Side-chain swaps in a minibinder against a Streptomyces DUF5753 domain-containing protein

Target: MDPLMSFEDVAEYEHVYANALVPGLLQTPDYALALHRVQDVRADADVIADKVDARIKRQAILERSPALHLWVVLDDAVLRRPIGGPDVMSAQIDHLSAMAQRPNVDIQVLKFAAGAHAAGSGGHFLILGRDDEKNPLNSMNVVYLELHKRGLYLDAPTEVQSYKLMFDYLRSQAADTSNSVELLAAARQELIR

Starting binder, 63 residues: MKKAIKRIFELMMKIFFLGVHILIFDENSVEPYKDDNMSEENKKEYKKLLKELEELYRKFFRR

Backbone model:
Amino acid sequence: MDPLMSFEDVAEYEHVYANALVPGLLQTPDYALALHRVQDVRADADVIADKVDARIKRQAILERSPALHLWVVLDDAVLRRPIGGPDVMSAQIDHLSAMAQRPNVDIQVLKFAAGAHAAGSGGHFLILGRDDEKNPLNSMNVVYLELHKRGLYLDAPTEVQSYKLMFDYLRSQAADTSNSVELLAAARQELIR
Amino acid sequence: MKKAIKRIFELMMKIFFLGVHILIFDENSVEPYKDDNMSEENKKEYKKLLKELEELYRKFFRR
């Protein structure tokens, strides 16, 4: 758990490019458990269970009022890696399909066939924003980058704007939201074959 | 927990306002990335805010 919760608590929207892993706000408990078992090689089972529990409890921000608007571009690679095995990953994809039906959640799939994309070699990122034109001191625009054992928070306007432009192009290169639901279903079918 | 989450947000925004535009969180510490010059007066305020931020971070994001 990190200060990301503090920014998500006040954000109006969160935009996510996910290049390798299902975003934490959309993970099932079994997916999160499988992931943490591999990443926390030396941790006891109780420590891993606590981390999973904390991650799942954080997802409550999607149920608040007013709602957080979550927009995710999932790289095809996310769907091709069966973390936890085919059964766990199938349930994870079912959960993505269910979440895509929520009015405050948009999910797009960036297919490999799209070729080169706006994120290039940069990796995953999160943009968190709240825009208050009446009181600019209440506004917030921050980019979060998760690295090995580190989290970076960037607020410089030129850097934030660069990531916003990158995300705009990623959305234009990805399948639209309705086609992406079909792509999720197709990825699920590949797992059970 | 809710008070700490709000205070962390406030502290980070105040540090950003002082001209520190990158904050790096590792397991036990918060370090600014050097990217701006800061007046000596603002450096004193920054150090005070960073100390409180690190204290809260350690309490709630336990290593």
């Amino acid at each position: 758990m990190d200060p990301l919760m503090s920014f998500e608590d006040v954000a109006e929207y969160e935009h996510v490019y996910a290049n390798a892993l299902v975003p934490g706000l959309l993970q099932t408990p079994d997916y999160a458990l499988a992931l943490h078992r591999v990443q926390d090689v030396r941790a006891d089972a109780d420590v891993i269970a606590d981390k999973v529990d904390a991650r799942i409890k954080r997802q409550a921000i999607l149920e608040r009022s007013p709602a957080l608007h979550l927009w995710v571009v999932l790289d095809d690679a996310v769907l091709r890696r069966p973390i936890g095995g085919p059964d766990v990953m199938s349930a994870q994809i079912d959960h993505l399909s269910a979440m895509a039906q929520r009015p405050n959640v948009d999910i797009q799939v960036l297919k490999f066939a799209a070729g080169a994309h706006a994120a290039g070699s940069g990796g995953h990122f999160l943009i968190l924003g709240r825009d208050d034109e009446k009181n600019p001191l209440n506004s917030m625009n921050v980019v979060y980058l998760e690295l090995h054992k580190r989290g970076l928070y960037l607020d410089a306007p030129t850097e934030v704007q660069s990531y916003k432009l990158m995300f705009d192009y990623l959305r234009s290169q990805a399948a639209d939201t309705s086609n992406s639901v079909e792509l999720l279903a197709a990825a699920r079918q590949e797992l059970i074959r | 927990m809710k008070k700490a989450i709000k205070r962390i947000f406030e502290l980070m925004m105040k540090i950003f306002f002082l001209g520190v535009h990158i904050l790096i969180f590792d397991e036990n510490s918060v370090e600014p990335y050097k990217d701006d010059n800061m007046s000596e007066e603002n450096k004193k305020e920054y150090k005070k805010l960073l100390k409180e931020l690190e204290e809260l971070y350690r309490k709630f994001f336990r290593r």

The site has two parts. The binder's first helix lies against the target's N-terminal helix (Pro3, Ser6, Phe7, Val10) and nearby Met140, while binder residues 21 to 25 run as a strand alongside target Arg150 to Asp155, joined by backbone hydrogen bonds. All structures and outcomes here come from computation, with no affinities measured. Every swap is in the binder and is made on the running best, initially the starting design.

1. Ile22Thr + Asp26Glu is likely an improvement, and becomes the running best. Thr22 keeps the strand's contact with target Leu154 using a smaller, more polar side chain. In the following loop, Asp26 only grazes target Lys149 and Arg150, whereas the longer Glu lies against Arg150. That reach toward a positive residue may help, but the swaps aren't separated here.

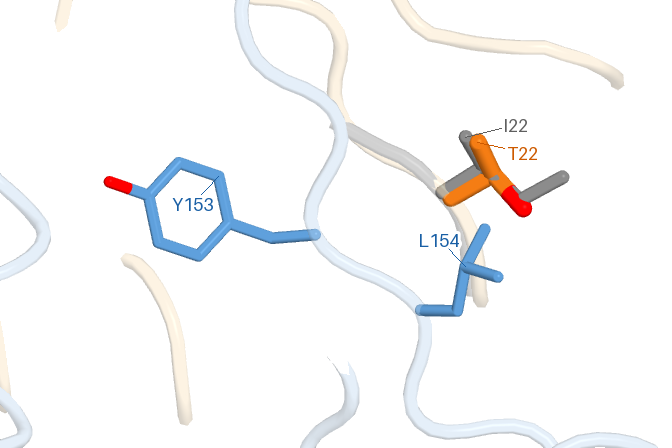
Ile22Thr beside target Tyr153 and Leu154, with the old side chain gray, the new one orange and target residues blue. The close-ups each come from a single predicted structure, whose polar contacts are dashed; a bond that most other predictions lack is treated as absent in the text.

2. Predicted affinity after Phe9Tyr + Phe16Tyr: sharply reduced. Both rings sit on the first helix, Phe9 against target Phe7, Val10 and Met140, and Phe16 against target Phe7, Tyr153 and Asp155. With the added hydroxyls, the binder can't be placed reliably. Burying a polar group could be the cost, at either position.

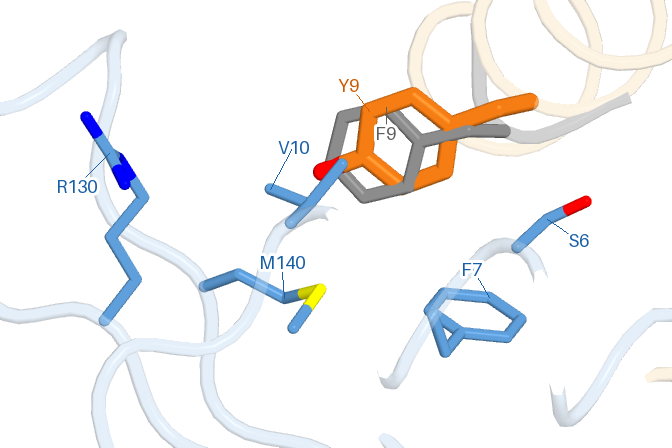
Phe9Tyr with target Ser6, Phe7, Val10 and Met140.

3. For His21Glu, the prediction is a regression from the running best. The backbone bond to target Asp155 survives, but the histidine's additional hydrogen bond and packing with that residue go, and binder Phe16 loses target Phe7. Putting a carboxylate beside an aspartate plausibly adds repulsion.

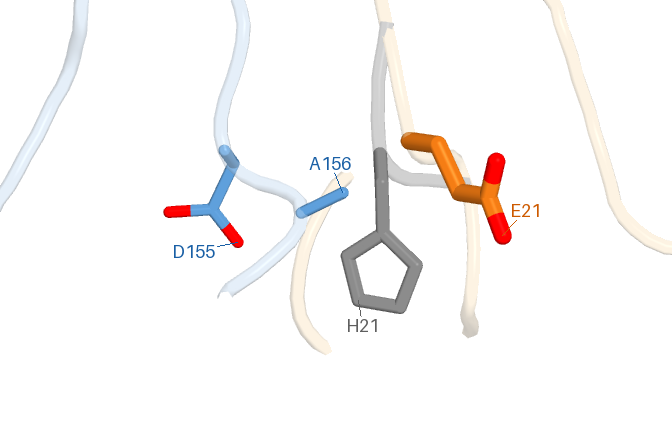
His21Glu with target Asp155 and Ala156.

4. Once Glu26Arg + Tyr57Leu is in, the binder is expected to bind far more loosely. No dependable complex emerges. Arg26 would bring positive charge up to target Arg150, and Leu57 removes the second helix's aromatic contact with target Pro3. Either could be responsible.

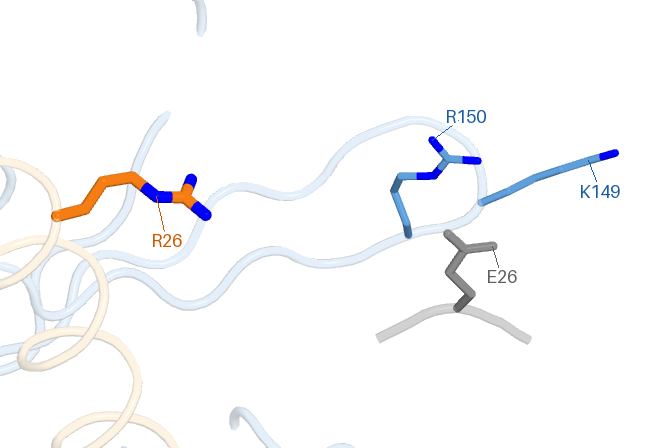
Glu26Arg, laid onto the earlier design's pose, with target Lys149 and Arg150.

5. With Ile5Leu + Glu26Asp, modelled binding holds about level, and the running best stays. Leu5, on the first helix, trades target Met1 for Met5 and keeps both packing and a backbone hydrogen bond with Ser6. Asp26 falls back to skimming target Lys149 and Arg150. Either both swaps matter little or they offset each other.

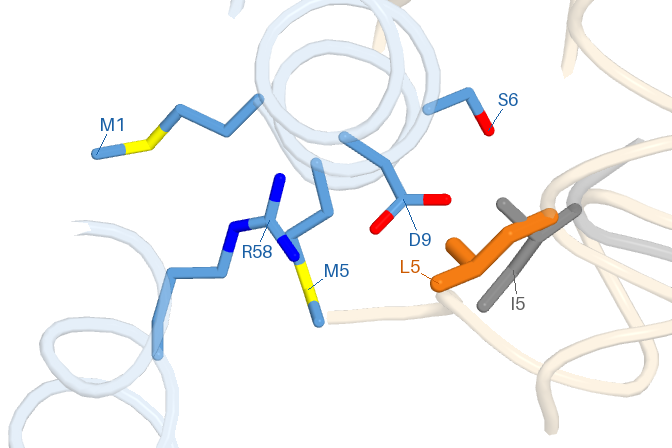
Ile5Leu with target Met1, Met5, Ser6 and Asp9.

6. Provided His21Arg is present, the binder's predicted hold loosens greatly. A positive charge looks like a natural partner for target Asp155, yet the model finds no trustworthy arrangement. The long, flexible arginine may fit this end of the strand less well than the compact histidine.

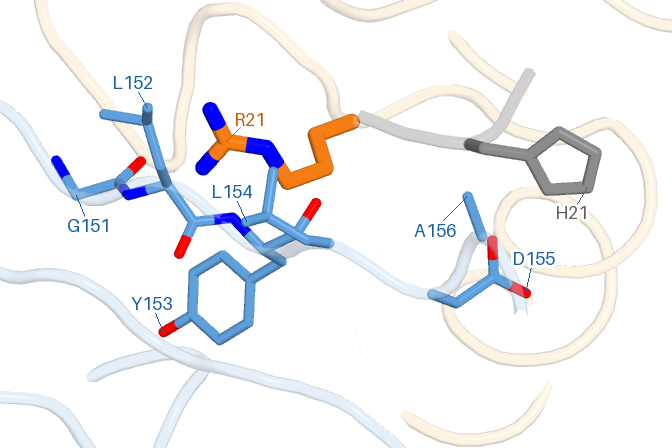
His21Arg, laid onto the earlier design's pose, with target Gly151 through Ala156.

7. Val20Ile is likely a wash, and isn't kept. This loop residue just before the strand only brushes target Asp155 in either form, so the extra carbon seems to have little to work with.

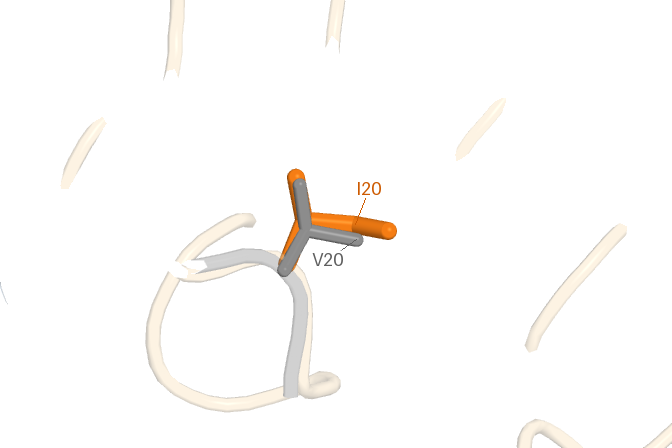
Val20Ile, with no target residue close enough to draw.

8. Predicted affinity after Leu23Ile: greatly improved, making this the running best. The mid-strand backbone bond to target Tyr153 is unchanged, and binder Glu26 actually loses packing against target Arg150, so the contacts don't explain the gain. One possibility is that isoleucine, being beta-branched, favors the extended shape needed for strand pairing.

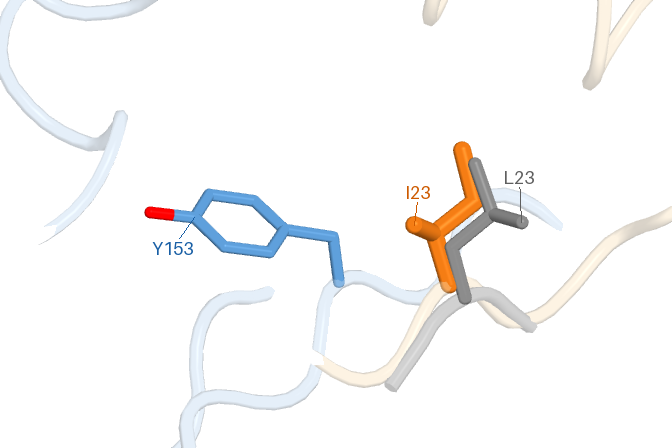
Leu23Ile with target Tyr153.

9. His21Arg, now alongside Ile23, is computed to be a large regression from the running best. Arg21 keeps the backbone bond and forms a salt bridge with target Asp155, but lacks histidine's packing there. Binder Glu26 settles against target Arg150 again, while binder Phe9 loses target Ser6 and binder Met13 loses target Phe7. The salt bridge apparently can't make up for a poorer overall fit.

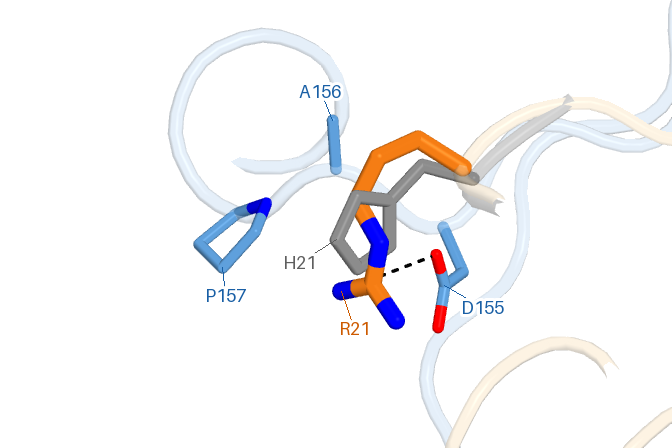
His21Arg with target Asp155, Ala156 and Pro157.

10. With Glu26Ile + Tyr57Ile adopted, the binder is expected to bind much more loosely. In the running best, Glu26 forms a salt bridge with target Arg150 and Tyr57 rests on target Pro3. The swaps remove both the charge and the ring, leaving no convincing binding mode and no way to divide the blame.

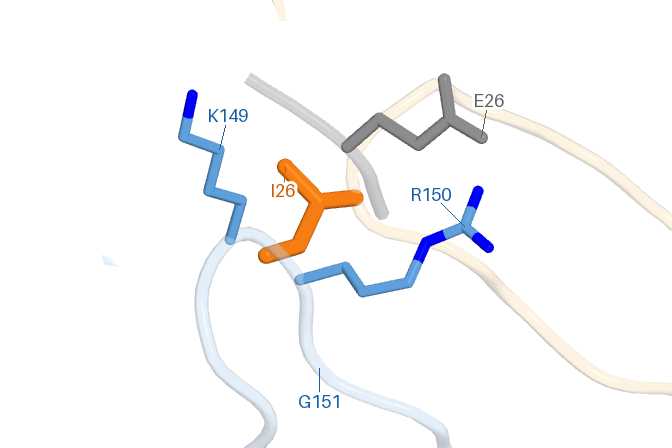
Glu26Ile with target Lys149, Arg150 and Gly151.

11. For Phe17Trp + Tyr57Phe, modelled binding worsens severely. Phe17, on the first helix, has no consistent target contact, and Phe57 retains a ring that could meet target Pro3, yet the binder's placement becomes uncertain. The contacts don't say why; tryptophan's bulk or the missing hydroxyl might disturb the binder's own fold.

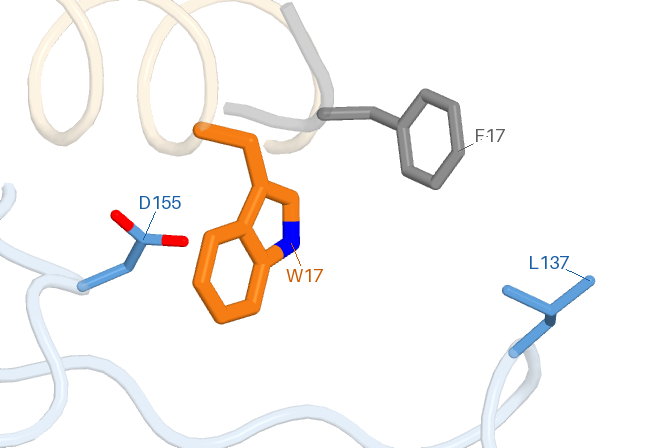
Phe17Trp, laid onto the earlier design's pose, with target Leu137 and Asp155.

12. Given Ile8Asn + Arg63Gln, the predicted hold loosens. Asn8, on the first helix, keeps its contact with target Ser6 and adds a hydrogen bond to it. Gln63 removes a terminal positive charge near target Lys51, and binder Phe61 gains target Pro3. These look helpful, so losing the hydrophobic Ile8 is a reasonable suspect, though it isn't isolated.

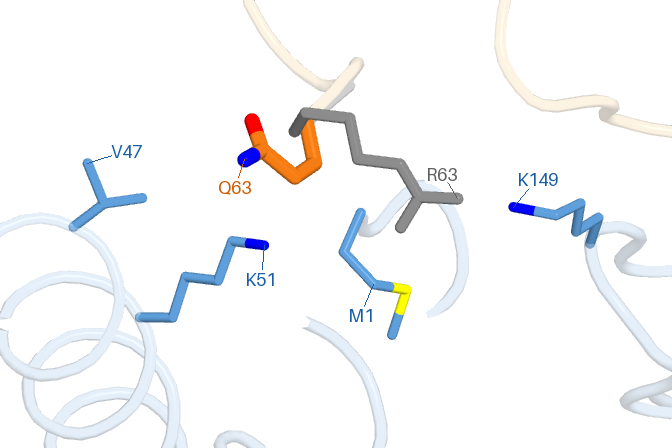
Arg63Gln with target Met1, Val47, Lys51 and Lys149.

13. Phe9Tyr + Pro32Val is likely an improvement, and is carried forward. Tyr9 covers the same target residues as phenylalanine: Ser6, Phe7, Val10 and Met140. Val32, in the second strand, makes no lasting target contact but may suit a strand better than proline. Binder Met1 picks up target Met1, while binder Phe16 loses target Phe7 and binder His21 keeps only its backbone bond to target Asp155. Neither swap can take sole credit, but Tyr9 is tolerated here, which shifts suspicion in design 2 toward Phe16Tyr.

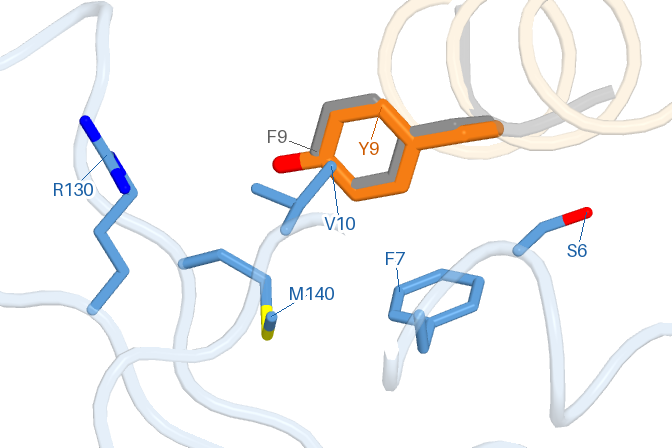
Phe9Tyr with target Ser6, Phe7, Val10, Arg130 and Met140.

14. Predicted affinity after Phe60Tyr: essentially unchanged, so Phe stays. Late in the second helix, tyrosine turns a glancing contact with target Met1 into a fuller one. A chain terminus is often mobile, which may be why this buys so little.

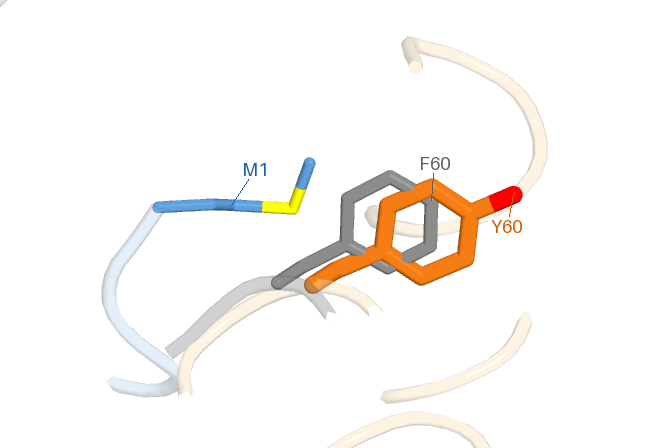
Phe60Tyr with target Met1.

15. Phe25Met + Glu27Asp comes out as a large predicted regression from the running best, with no reliable complex. Phe25 links both parts of the site, touching target Pro3 and Tyr153 while its backbone bonds to Gly151. Loop residue Glu27 merely grazes target Lys149. Losing the flat, rigid ring is the likelier cause, though the pair can't prove it.

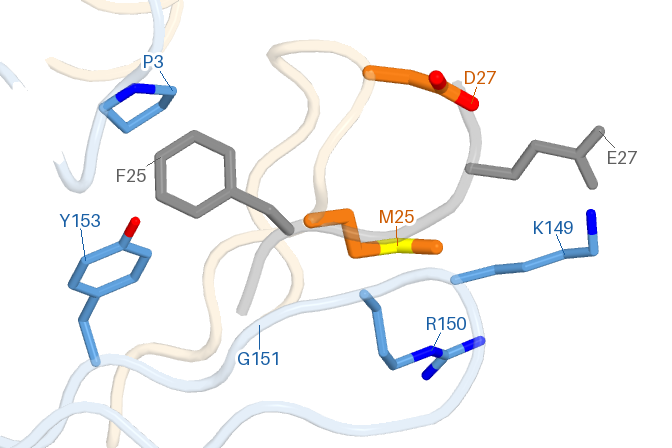
Phe25Met + Glu27Asp with target Pro3, Lys149, Arg150, Gly151 and Tyr153.

16. Once Ile8Arg is made, the binder is expected to bind far more loosely. Where isoleucine simply rests against target Ser6, arginine hydrogen bonds to Ser6 and the Asp2 backbone and leans on Pro3. Meanwhile binder Tyr57 loses target Pro3, perhaps crowded out. As in design 12, new polar bonds don't seem to replace a compact hydrophobic side chain.

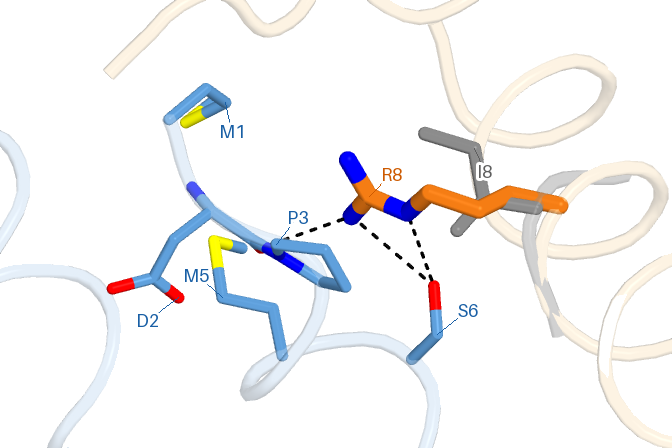
Ile8Arg with target Met1, Asp2, Pro3, Met5 and Ser6.

17. With Phe60Met, modelled binding holds, and the swap isn't kept. The faint contact with target Met1 disappears at no evident cost. Together with design 14, this suggests position 60 contributes little.

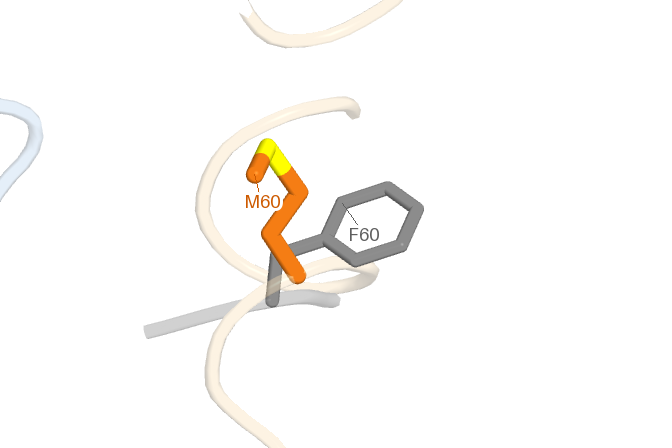
Phe60Met, with no target residue near enough to draw.

The overall best is design 13, carrying Phe9Tyr + Ile22Thr + Leu23Ile + Asp26Glu + Pro32Val. It is predicted to bind far better than the start, with a confidently modelled interface.

Final binder: MKKAIKRIYELMMKIFFLGVHTIIFEENSVEVYKDDNMSEENKKEYKKLLKELEELYRKFFRR

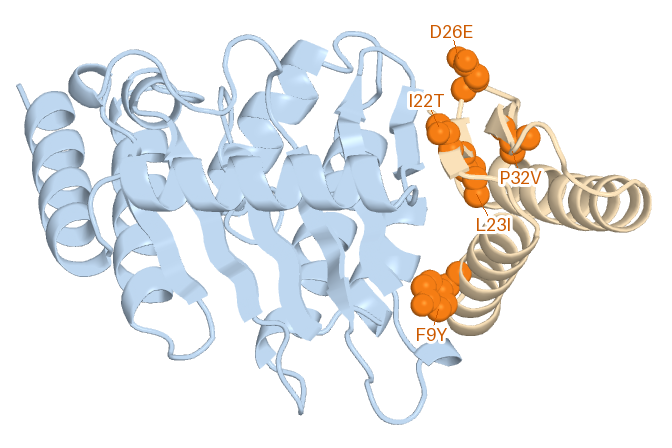
The final complex, with the target pale blue, the binder pale orange and side chains that differ from the start as orange spheres.

For this target, the predictions favor a paired strand beside a largely hydrophobic helix face. Binder positions 21, 23 and 25 supply backbone bonds to target Asp155, Tyr153 and Gly151. His is preferred at 21 and Ile at 23, and Phe25 is worth keeping over target Pro3 and Tyr153. Thr22 and Ile24 cover target Leu154 and Leu152. An acidic residue suits 26, with Glu reaching target Arg150.

On the helix, the favored set is Ile8 against target Ser6, an aromatic ring at 9 over target Phe7, Val10 and Met140, Met12 and Met13 around target Phe7, and Phe16 against target Tyr153. Tyr57 on target Pro3 is safest left alone, although it was only ever changed alongside another swap. Positions 20 and 60 tolerate the hydrophobic and aromatic alternatives tried. The predictions argue against Glu or Arg at 21 and polar or charged residues at 8, even when the new side chain offers a salt bridge or hydrogen bond.